# Fitting a nanobody to the strands of a YlxP-like protein

The surface this nanobody covered on its target, a bacterial YlxP-like protein, was a stretch of beta strands and neighboring loops. Acidic side chains dotted it, interspersed with small hydrophobic patches and an arginine.

Target sequence: MPVGLIEITMRLFGVKSLKEKRSLVRPILAKLRHDFNCAVIESDAQDSHDVFVLSAVTINTSSIEMGITLDNIFKTVEHESSLPCDVTRREIFS

Starting nanobody: QVQLVESGGGLVQPGGSLRLSCAASGSDFRVNLMGWYRQAPGEQRESVASMFRNGSTYYADSVKGRFTISRDNAKNTVALQMNSLKPEDTAVYYCHAFIRLRGRGYDYWGQGTQVTVSS

Predicted complex (target, then binder):
């Protein structure tokens, strides 16, 4: 049974408060929770105005399907945010 | 113990060009985000450009089309090609890196290199 973890780091700009950060990132987290069978949180840099770090975990019955799901999670974050971002951790445990 | 070392600053006439370089040194890390900030006298430090390992980039509006960021992921280096320089670009330029180690993110800064655009 594969378990997947993906960590995505996003570069923010023009954010002046943590309230503004939450307003920007909350829709991204909600979209992931809606579209994927995953648990997702802001997993680091909670006090940063410049960087947003999220981590998502998911399960599947196929390692190939897990890889596709993790890639689609990243593409969703990329499209929803329209901000520079990259995968900073990606693990499939089986 | 990550160290960032900048080079390439100097004095240049308006319309001229400079290339800044920065290298991150240390052991057992991948540099996820590298970039450049600048600070003019009496002003707050501002972001200029940054790039993730996957090539995803950010440029401040004031430098778009004139500055180009590039990086060499194998050497953990970043460069900033600055063309069509203006007096308003005069500042100390700081290399920046954001590195995630064991699930924690850390910001690292260089000591800065002076760029002066003056006739």
């Amino acid at each position: 049974m594969p378990v997947g973890l993906i960590e995505i780091t996003m570069r923010l700009f023009g954010v002046k408060s943590l309230k503004e950060k939450r307003s920007l990132v909350r829709p991204i987290l909600a979209k992931l929770r809606h579209d994927f069978n995953c648990a997702v949180i802001e997993s680091d840099a909670q006090d940063s105005h410049d960087v947003f770090v999220l981590s998502a975990v998911t399960i599947n019955t196929s390692s190939i399907e897990m890889g596709i799901t993790l890639d689609n999670i990243f593409k969703t974050v990329e499209h929803e945010s329209s901000l520079p971002c990259d995968v900073t951790r990606r693990e499939i445990f089986s | 113990q990550v160290q960032l070392v900048e080079s390439g600053g100097g004095l240049v006439q308006p319309g001229g060009s400079l290339r800044l370089s920065c290298a991150a040194s240390g052991s057992d890390f991948r540099v996820n985000l590298m970039g450049w900030y600048r600070q003019a006298p009496g002003e707050q430090r501002e972001s200029v450009a940054s790039m993730f390992r996957n090539g995803s980039t950010y440029y401040a509006d004031s430098v778009k089309g004139r500055f180009t960021i590039s990086r060499d992921n194998a050497k953990n280096t970043v460069a900033l090609q600055m063309n069509s320089l203006k007096p308003e670009d005069t500042a100390v330029y700081y290399c920046h890196a954001f590195i995630r180690l064991r699930g924690r993110g850390y910001d690292y800064w260089g000591q800065g290199t002076q760029v002066t655009v003056s006739s």

The structures and binding effects here are a prediction model's educated guesses, and none was measured. Residues are numbered sequentially along each chain, not by an antibody scheme.

At the start, the binder's Phe52 in CDR2 lay across target residues Thr9 to Arg11 and Pro84 to Asp86. In CDR3, Phe98 rested on the target's Thr9 and Val51, while Arg100 formed salt bridges with its Glu7 and Asp44. Each trial edited the parent sequence, meaning the best design so far, and was compared with it.

## Trial 1: Y58P and R100T

With Y58P and R100T, predicted binding was much weaker. The binder's Tyr58 in CDR2 had rested on target Phe13, and Arg100 had reached the acidic pair Glu7 and Asp44, but the variant could not be placed reliably. Proline lacks an aromatic ring and threonine a charge, so either edit could have been responsible.

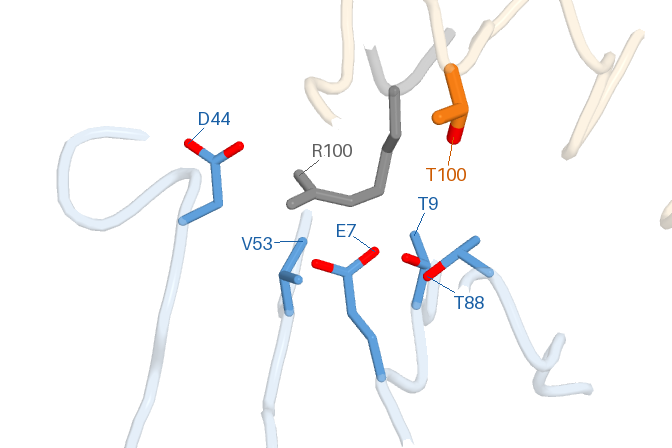
R100T near target Glu7, Asp44 and Val53, with the old side chain in gray, the new one in orange and target residues in blue. In every panel, a dashed line is a polar contact in that particular model; the text counts only contacts that most of the models share.

## Trial 2: N32L and R100K

N32L and R100K left predicted binding about the same, and neither was kept. In CDR1, Leu32 touched target Thr88 as asparagine had. Lys100 retained the salt bridge to target Glu7 but lost the one to Asp44, along with arginine's packing. New contacts, including a hydrogen bond from binder Asp107 to target Ser48, may have compensated.

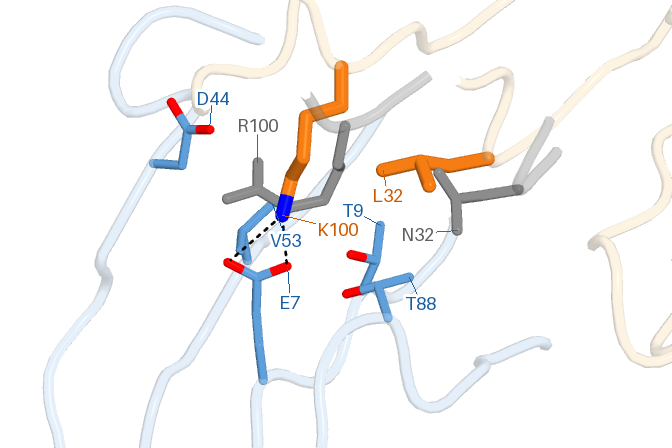
R100K and N32L beside target Glu7, Asp44 and Thr88.

## Trial 3: F52K and R100L

F52K with R100L came out far behind in the prediction, and no convincing complex emerged. Lysine put a positive charge where the binder's ring had packed against target Arg11, while leucine could not pair with target Glu7 or Asp44. Both were plausible liabilities.

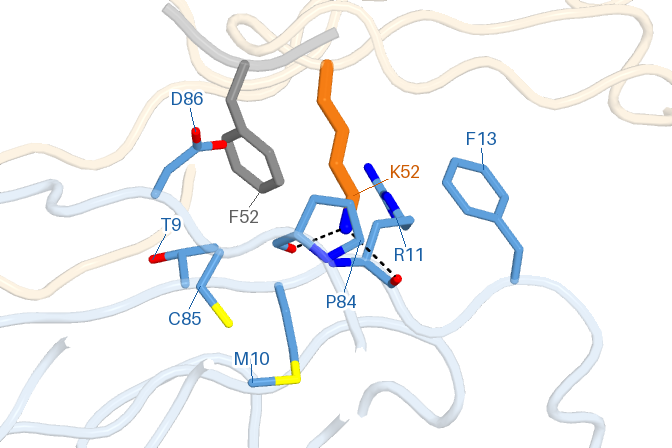
F52K among target Thr9, Arg11, Pro84 and Asp86.

## Trial 4: F52I and G105I

Together, F52I and G105I were expected to reduce affinity. Isoleucine replaced both the flat ring spanning the target's strands and a CDR3 glycine whose backbone had hydrogen-bonded to target Asp44. A branched side chain might have fitted poorly at either site, but the new geometry was too uncertain to tell.

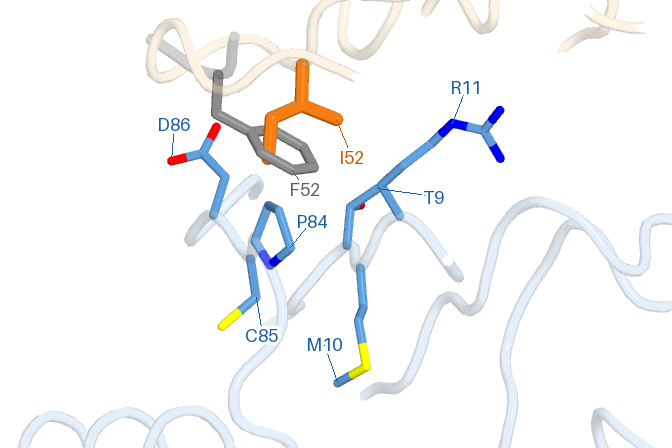
F52I against target Thr9 to Arg11 and Pro84 to Asp86.

## Trial 5: F98Y and R104N

The CDR3 edits F98Y and R104N underperformed badly in silico. Binder Arg104 had only grazed target Asp44, whereas Phe98 had packed against Thr9 and Val51. Tyrosine's hydroxyl may have been costly to bury there, though there was no dependable structure to confirm it.

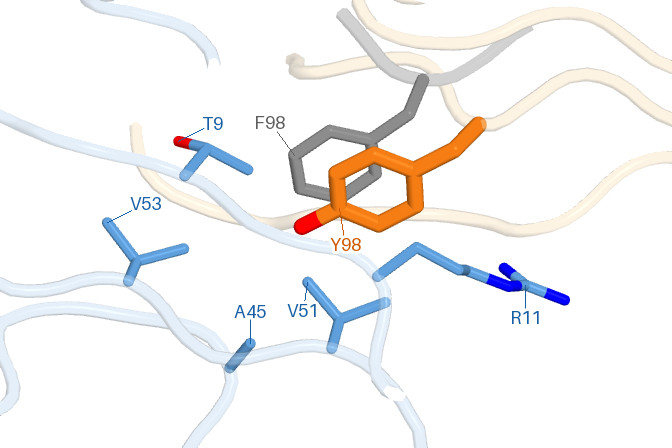
F98Y near target Thr9, Ala45 and Val51.

## Trial 6: F52K and S56I

F52K and S56I were predicted to weaken binding sharply, leaving the nanobody's position unresolved. Besides removing the Phe52 ring, they took the hydroxyl from CDR2's Ser56, a residue that had touched target Pro84 and hydrogen-bonded to the Cys85 backbone. Lysine at 52 had now fared poorly with different partners, making it a likely contributor.

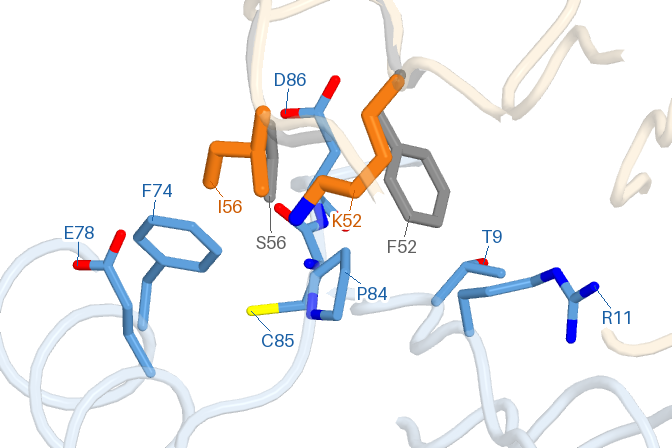
F52K and S56I laid onto the parent's pose, near target Arg11, Pro84 and Cys85.

## Trial 7: F52M and F98Y

Predicted binding was far weaker with F52M and F98Y. Both binder phenylalanines flanking target Thr9 changed, and no trustworthy arrangement was found. Flexible methionine may have been a poor substitute for a rigid ring, although F98Y was already suspect.

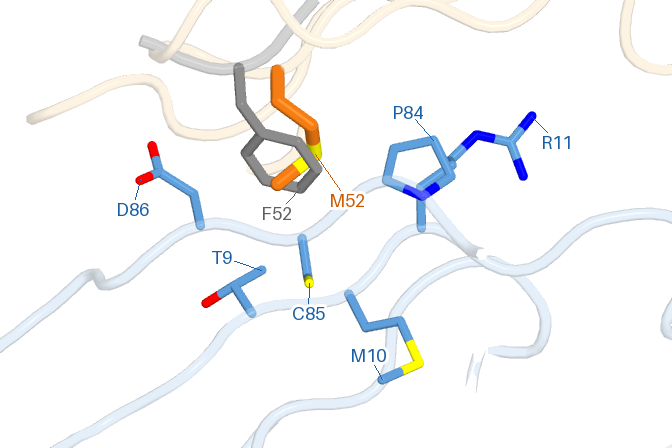
F52M facing target Thr9, Met10, Arg11 and Asp86.

## Trial 8: T57I and Y58W

T57I and Y58W came out roughly level in the prediction, so the parent sequence stayed. In CDR2, the larger Trp58 covered target Pro84 as well as Phe13, while Ile57 made no consistent contact where threonine had brushed Pro84. The added packing may have been offset by lost hydrogen bonds from binder Asn54 and Ser56 to the target's Cys85 backbone.

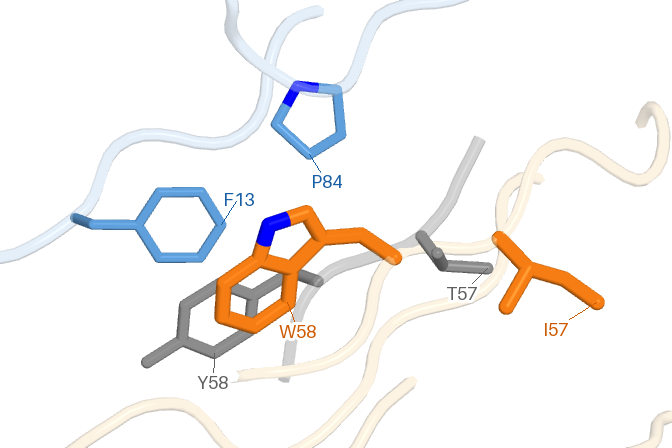
Y58W and T57I with target Phe13 and Pro84.

## Trial 9: N54W and R100W

N54W plus R100W was expected to reduce affinity greatly. In CDR2, Asn54 had hydrogen-bonded to target Cys85 and Asp86, while Arg100 had supplied CDR3's salt bridges. Bulky, neutral tryptophans probably suited these acidic surroundings poorly, though their contacts could not be established.

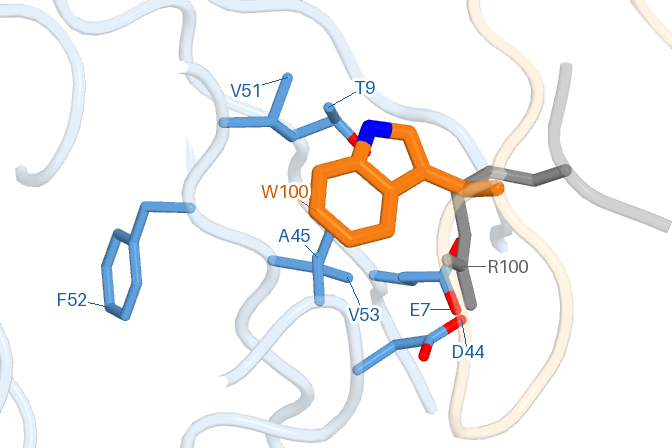
R100W laid onto the parent's pose, near target Glu7, Asp44 and Val53.

## Trial 10: S50T and F98Y

The modest substitutions S50T and F98Y fell far behind in the prediction, with no clear binding arrangement. Ser50 in CDR2 had only brushed target Arg11. Every variant carrying Tyr98 had now done badly, suggesting that the patch around target Val51 disfavored the hydroxyl, although F98Y was never tried alone.

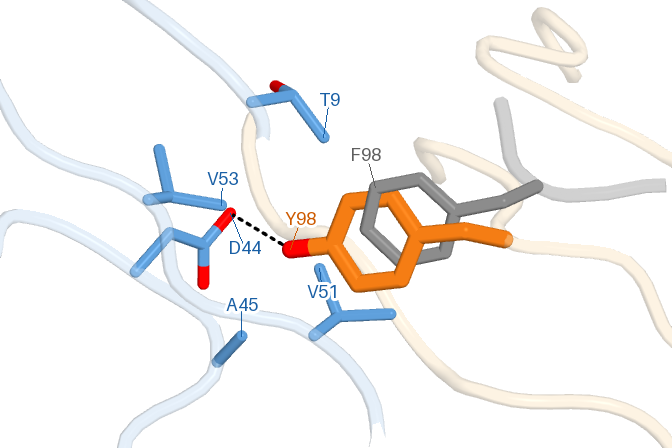
F98Y beside target Thr9, Val51 and Val53.

## Trial 11: Y58D and G105A

Y58D and G105A made predicted binding much weaker, and the interface could not be modelled with confidence. Aspartate offered a charge where target Phe13 had met an aromatic ring. Alanine may also have constrained the binder backbone that bonded to target Asp44.

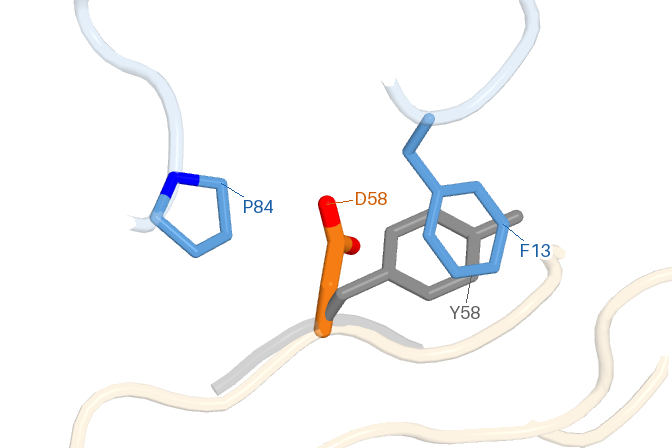
Y58D next to target Phe13 and Pro84.

## Trial 12: N54R and S56R

With N54R and S56R, predicted binding was much stronger, and both edits entered the parent sequence. The nanobody shifted on the target. Its Arg54 exchanged asparagine's hydrogen bonds for a salt bridge to target Asp86 and packing against Val87. Its Arg56 left serine's contacts at Pro84 and Cys85 to lie against target Asp86 and reach the helix, touching Phe74 and pairing with Glu78.

Long, positive side chains appeared to suit this acidic edge, though the gain cannot be assigned to either alone.

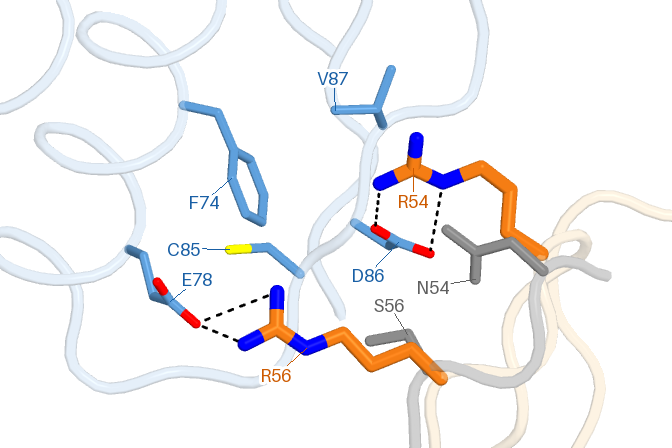
S56R and N54R near target Phe74, Glu78, Asp86 and Val87, with the old binder laid onto the new pose.

## Trial 13: R56S and G105R

R56S and G105R underperformed severely in silico and yielded no credible complex. Serine was too short to replace arginine's reach to target Glu78, and it carried no charge. Losing the binder's flexible Gly105 beside target Asp44 may have added to the cost.

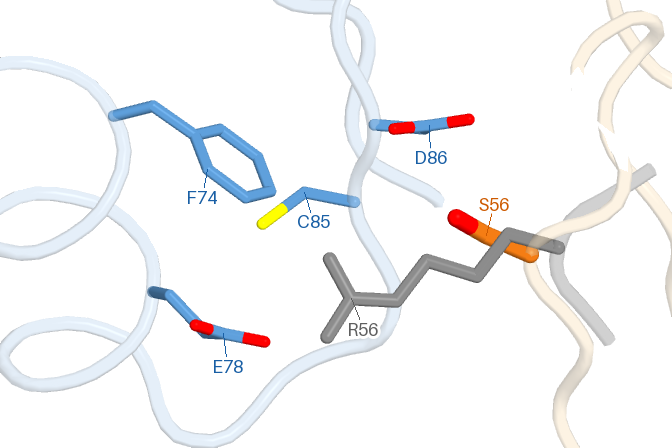
R56S laid onto the parent's pose, near target Phe74, Glu78 and Asp86.

## Trial 14: S50W and R54W

S50W with R54W was predicted to weaken binding substantially. Binder Ser50, by now hydrogen-bonded to target Arg11, became a ring lying against Arg11, Phe13 and Pro84. Trp54 lost the salt bridge to target Asp86 and only skimmed Val87 and Thr88. Extra packing apparently could not repay the lost polar interactions.

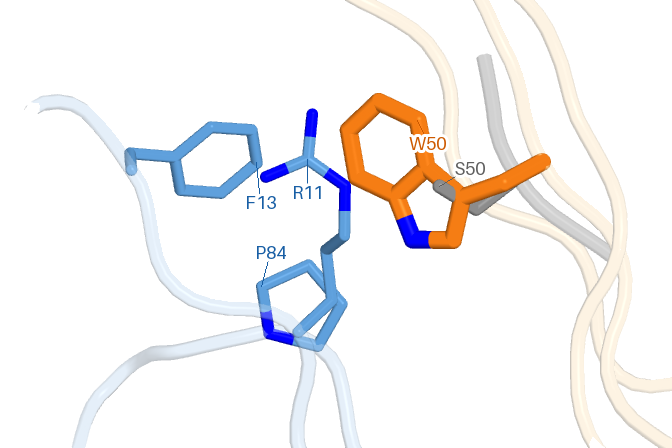
S50W among target Arg11, Phe13 and Pro84.

## Trial 15: N32F and Y58W

The pair N32F and Y58W finished far behind in the prediction, without a reliable placement. In the parent, binder Asn32 touched target Thr88, and Tyr58 met Pro84 and hydrogen-bonded to the Cys85 backbone. Phenylalanine may have crowded position 32, but Trp58 also gave up tyrosine's hydroxyl.

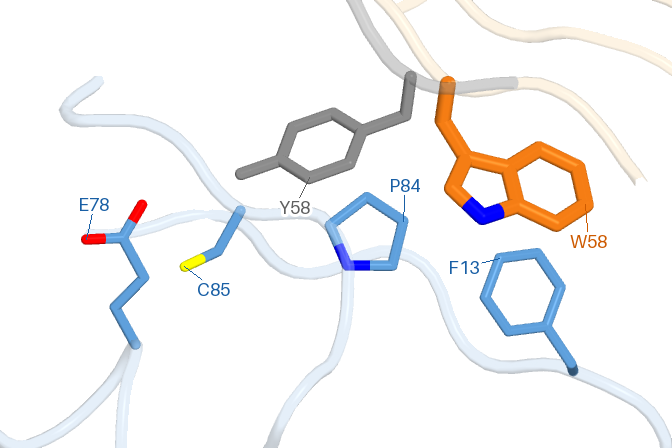
Y58W near target Phe13, Pro84 and Cys85.

## Trial 16: F52W and Y58W

F52W and Y58W were expected to enhance affinity, and both were carried forward. Binder Trp52 kept phenylalanine's contacts, added packing against target Arg11 and hydrogen-bonded to the Thr9 backbone, plausibly through its ring NH. Trp58 traded the bond to target Cys85 for contact with Phe13 while staying on Pro84.

Broader rings seemed to fit this surface. Because trial 15 shared both this parent and Y58W, its setback probably owed more to N32F.

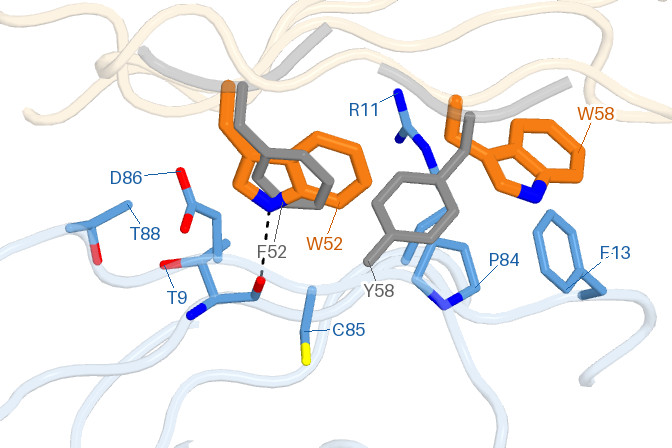
F52W and Y58W against target Thr9, Arg11, Phe13 and Pro84.

## Trial 17: W52H and R54W

Predicted binding became far weaker with W52H and R54W, and the new contacts remained uncertain. Histidine offered less surface to span the target's strands, while tryptophan again removed the charge facing target Asp86. Either loss could have mattered.

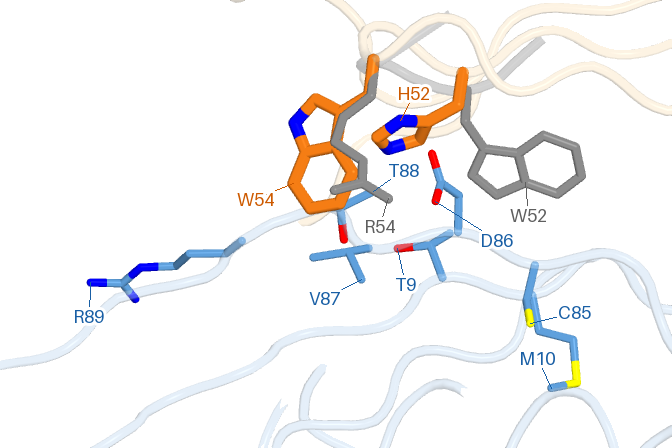
W52H and R54W laid onto the parent's pose, near target Thr9, Asp86 and Val87.

## Trial 18: N32D and R100K

N32D and R100K outperformed the parent sequence in silico and were adopted. Binder Lys100 preserved arginine's salt bridges to target Glu7 and Asp44. Asp32 still touched target Thr88 but brought a negative charge close to Glu7, which would ordinarily be unfavorable. These contacts did not explain the gain.

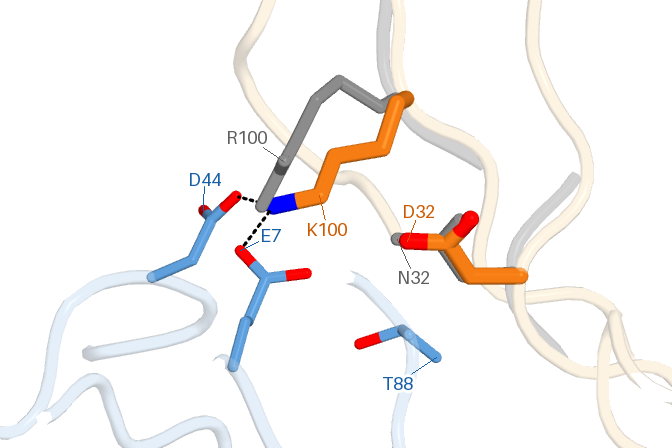
R100K and N32D with target Glu7, Asp44 and Thr88.

## Trial 19: L33G and R54I

L33G and R54I were expected to reduce affinity markedly. In CDR1, glycine lost most of leucine's contact with target Arg11, while Ile54 touched target Asp86 without being able to pair with its charge. Binder Arg30 also lost a salt bridge to target Glu7, and Trp52 its bond to Thr9, suggesting that the disruption spread beyond the edited sites.

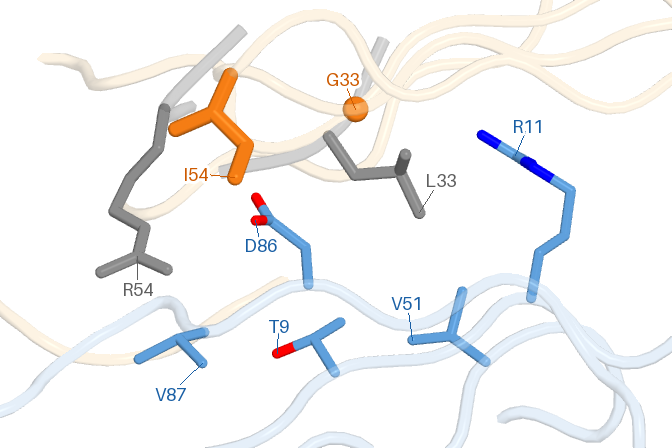
R54I and L33G near target Arg11, Asp86 and Val87.

## The resulting design

The best design came from trial 18 and carried N32D, F52W, N54R, S56R, Y58W and R100K. Its predicted binding was much stronger than the starting nanobody's, and its interface was modelled with confidence.

Final sequence: QVQLVESGGGLVQPGGSLRLSCAASGSDFRVDLMGWYRQAPGEQRESVASMWRRGRTWYADSVKGRFTISRDNAKNTVALQMNSLKPEDTAVYYCHAFIKLRGRGYDYWGQGTQVTVSS

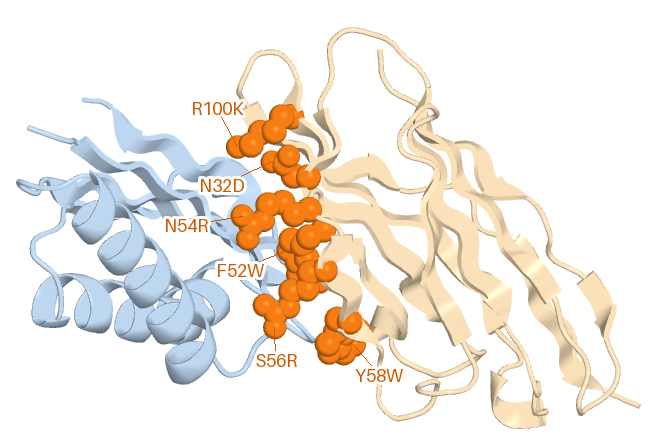
The final complex, with the target in pale blue, the binder in pale orange and side chains that differ from the start as orange spheres.

## What this target wants from a binder

The predictions favored an aromatic center flanked by positive charges. Arginines at binder positions 54 and 56, paired with target Asp86 and Glu78, together gave the largest advance. On the other flank, lysine or arginine at 100 served target Glu7 and Asp44.

Between them, the favored binder residues were tryptophan at 52 across the strands, tryptophan at 58 over target Phe13 and Pro84, and phenylalanine at 98 by target Val51 and Val53. The binder's Leu33, Tyr37, Ser50 and His96 surrounded target Arg11, and its Gly105 backbone bonded to Asp44.

The predictions disfavored variants with smaller or nonaromatic residues at 52, hydrophobic residues at 54, proline or aspartate at 58, tyrosine at 98, neutral residues at 100, or a replacement for Gly105. Since edits always came in pairs, these are patterns to design by rather than isolated effects.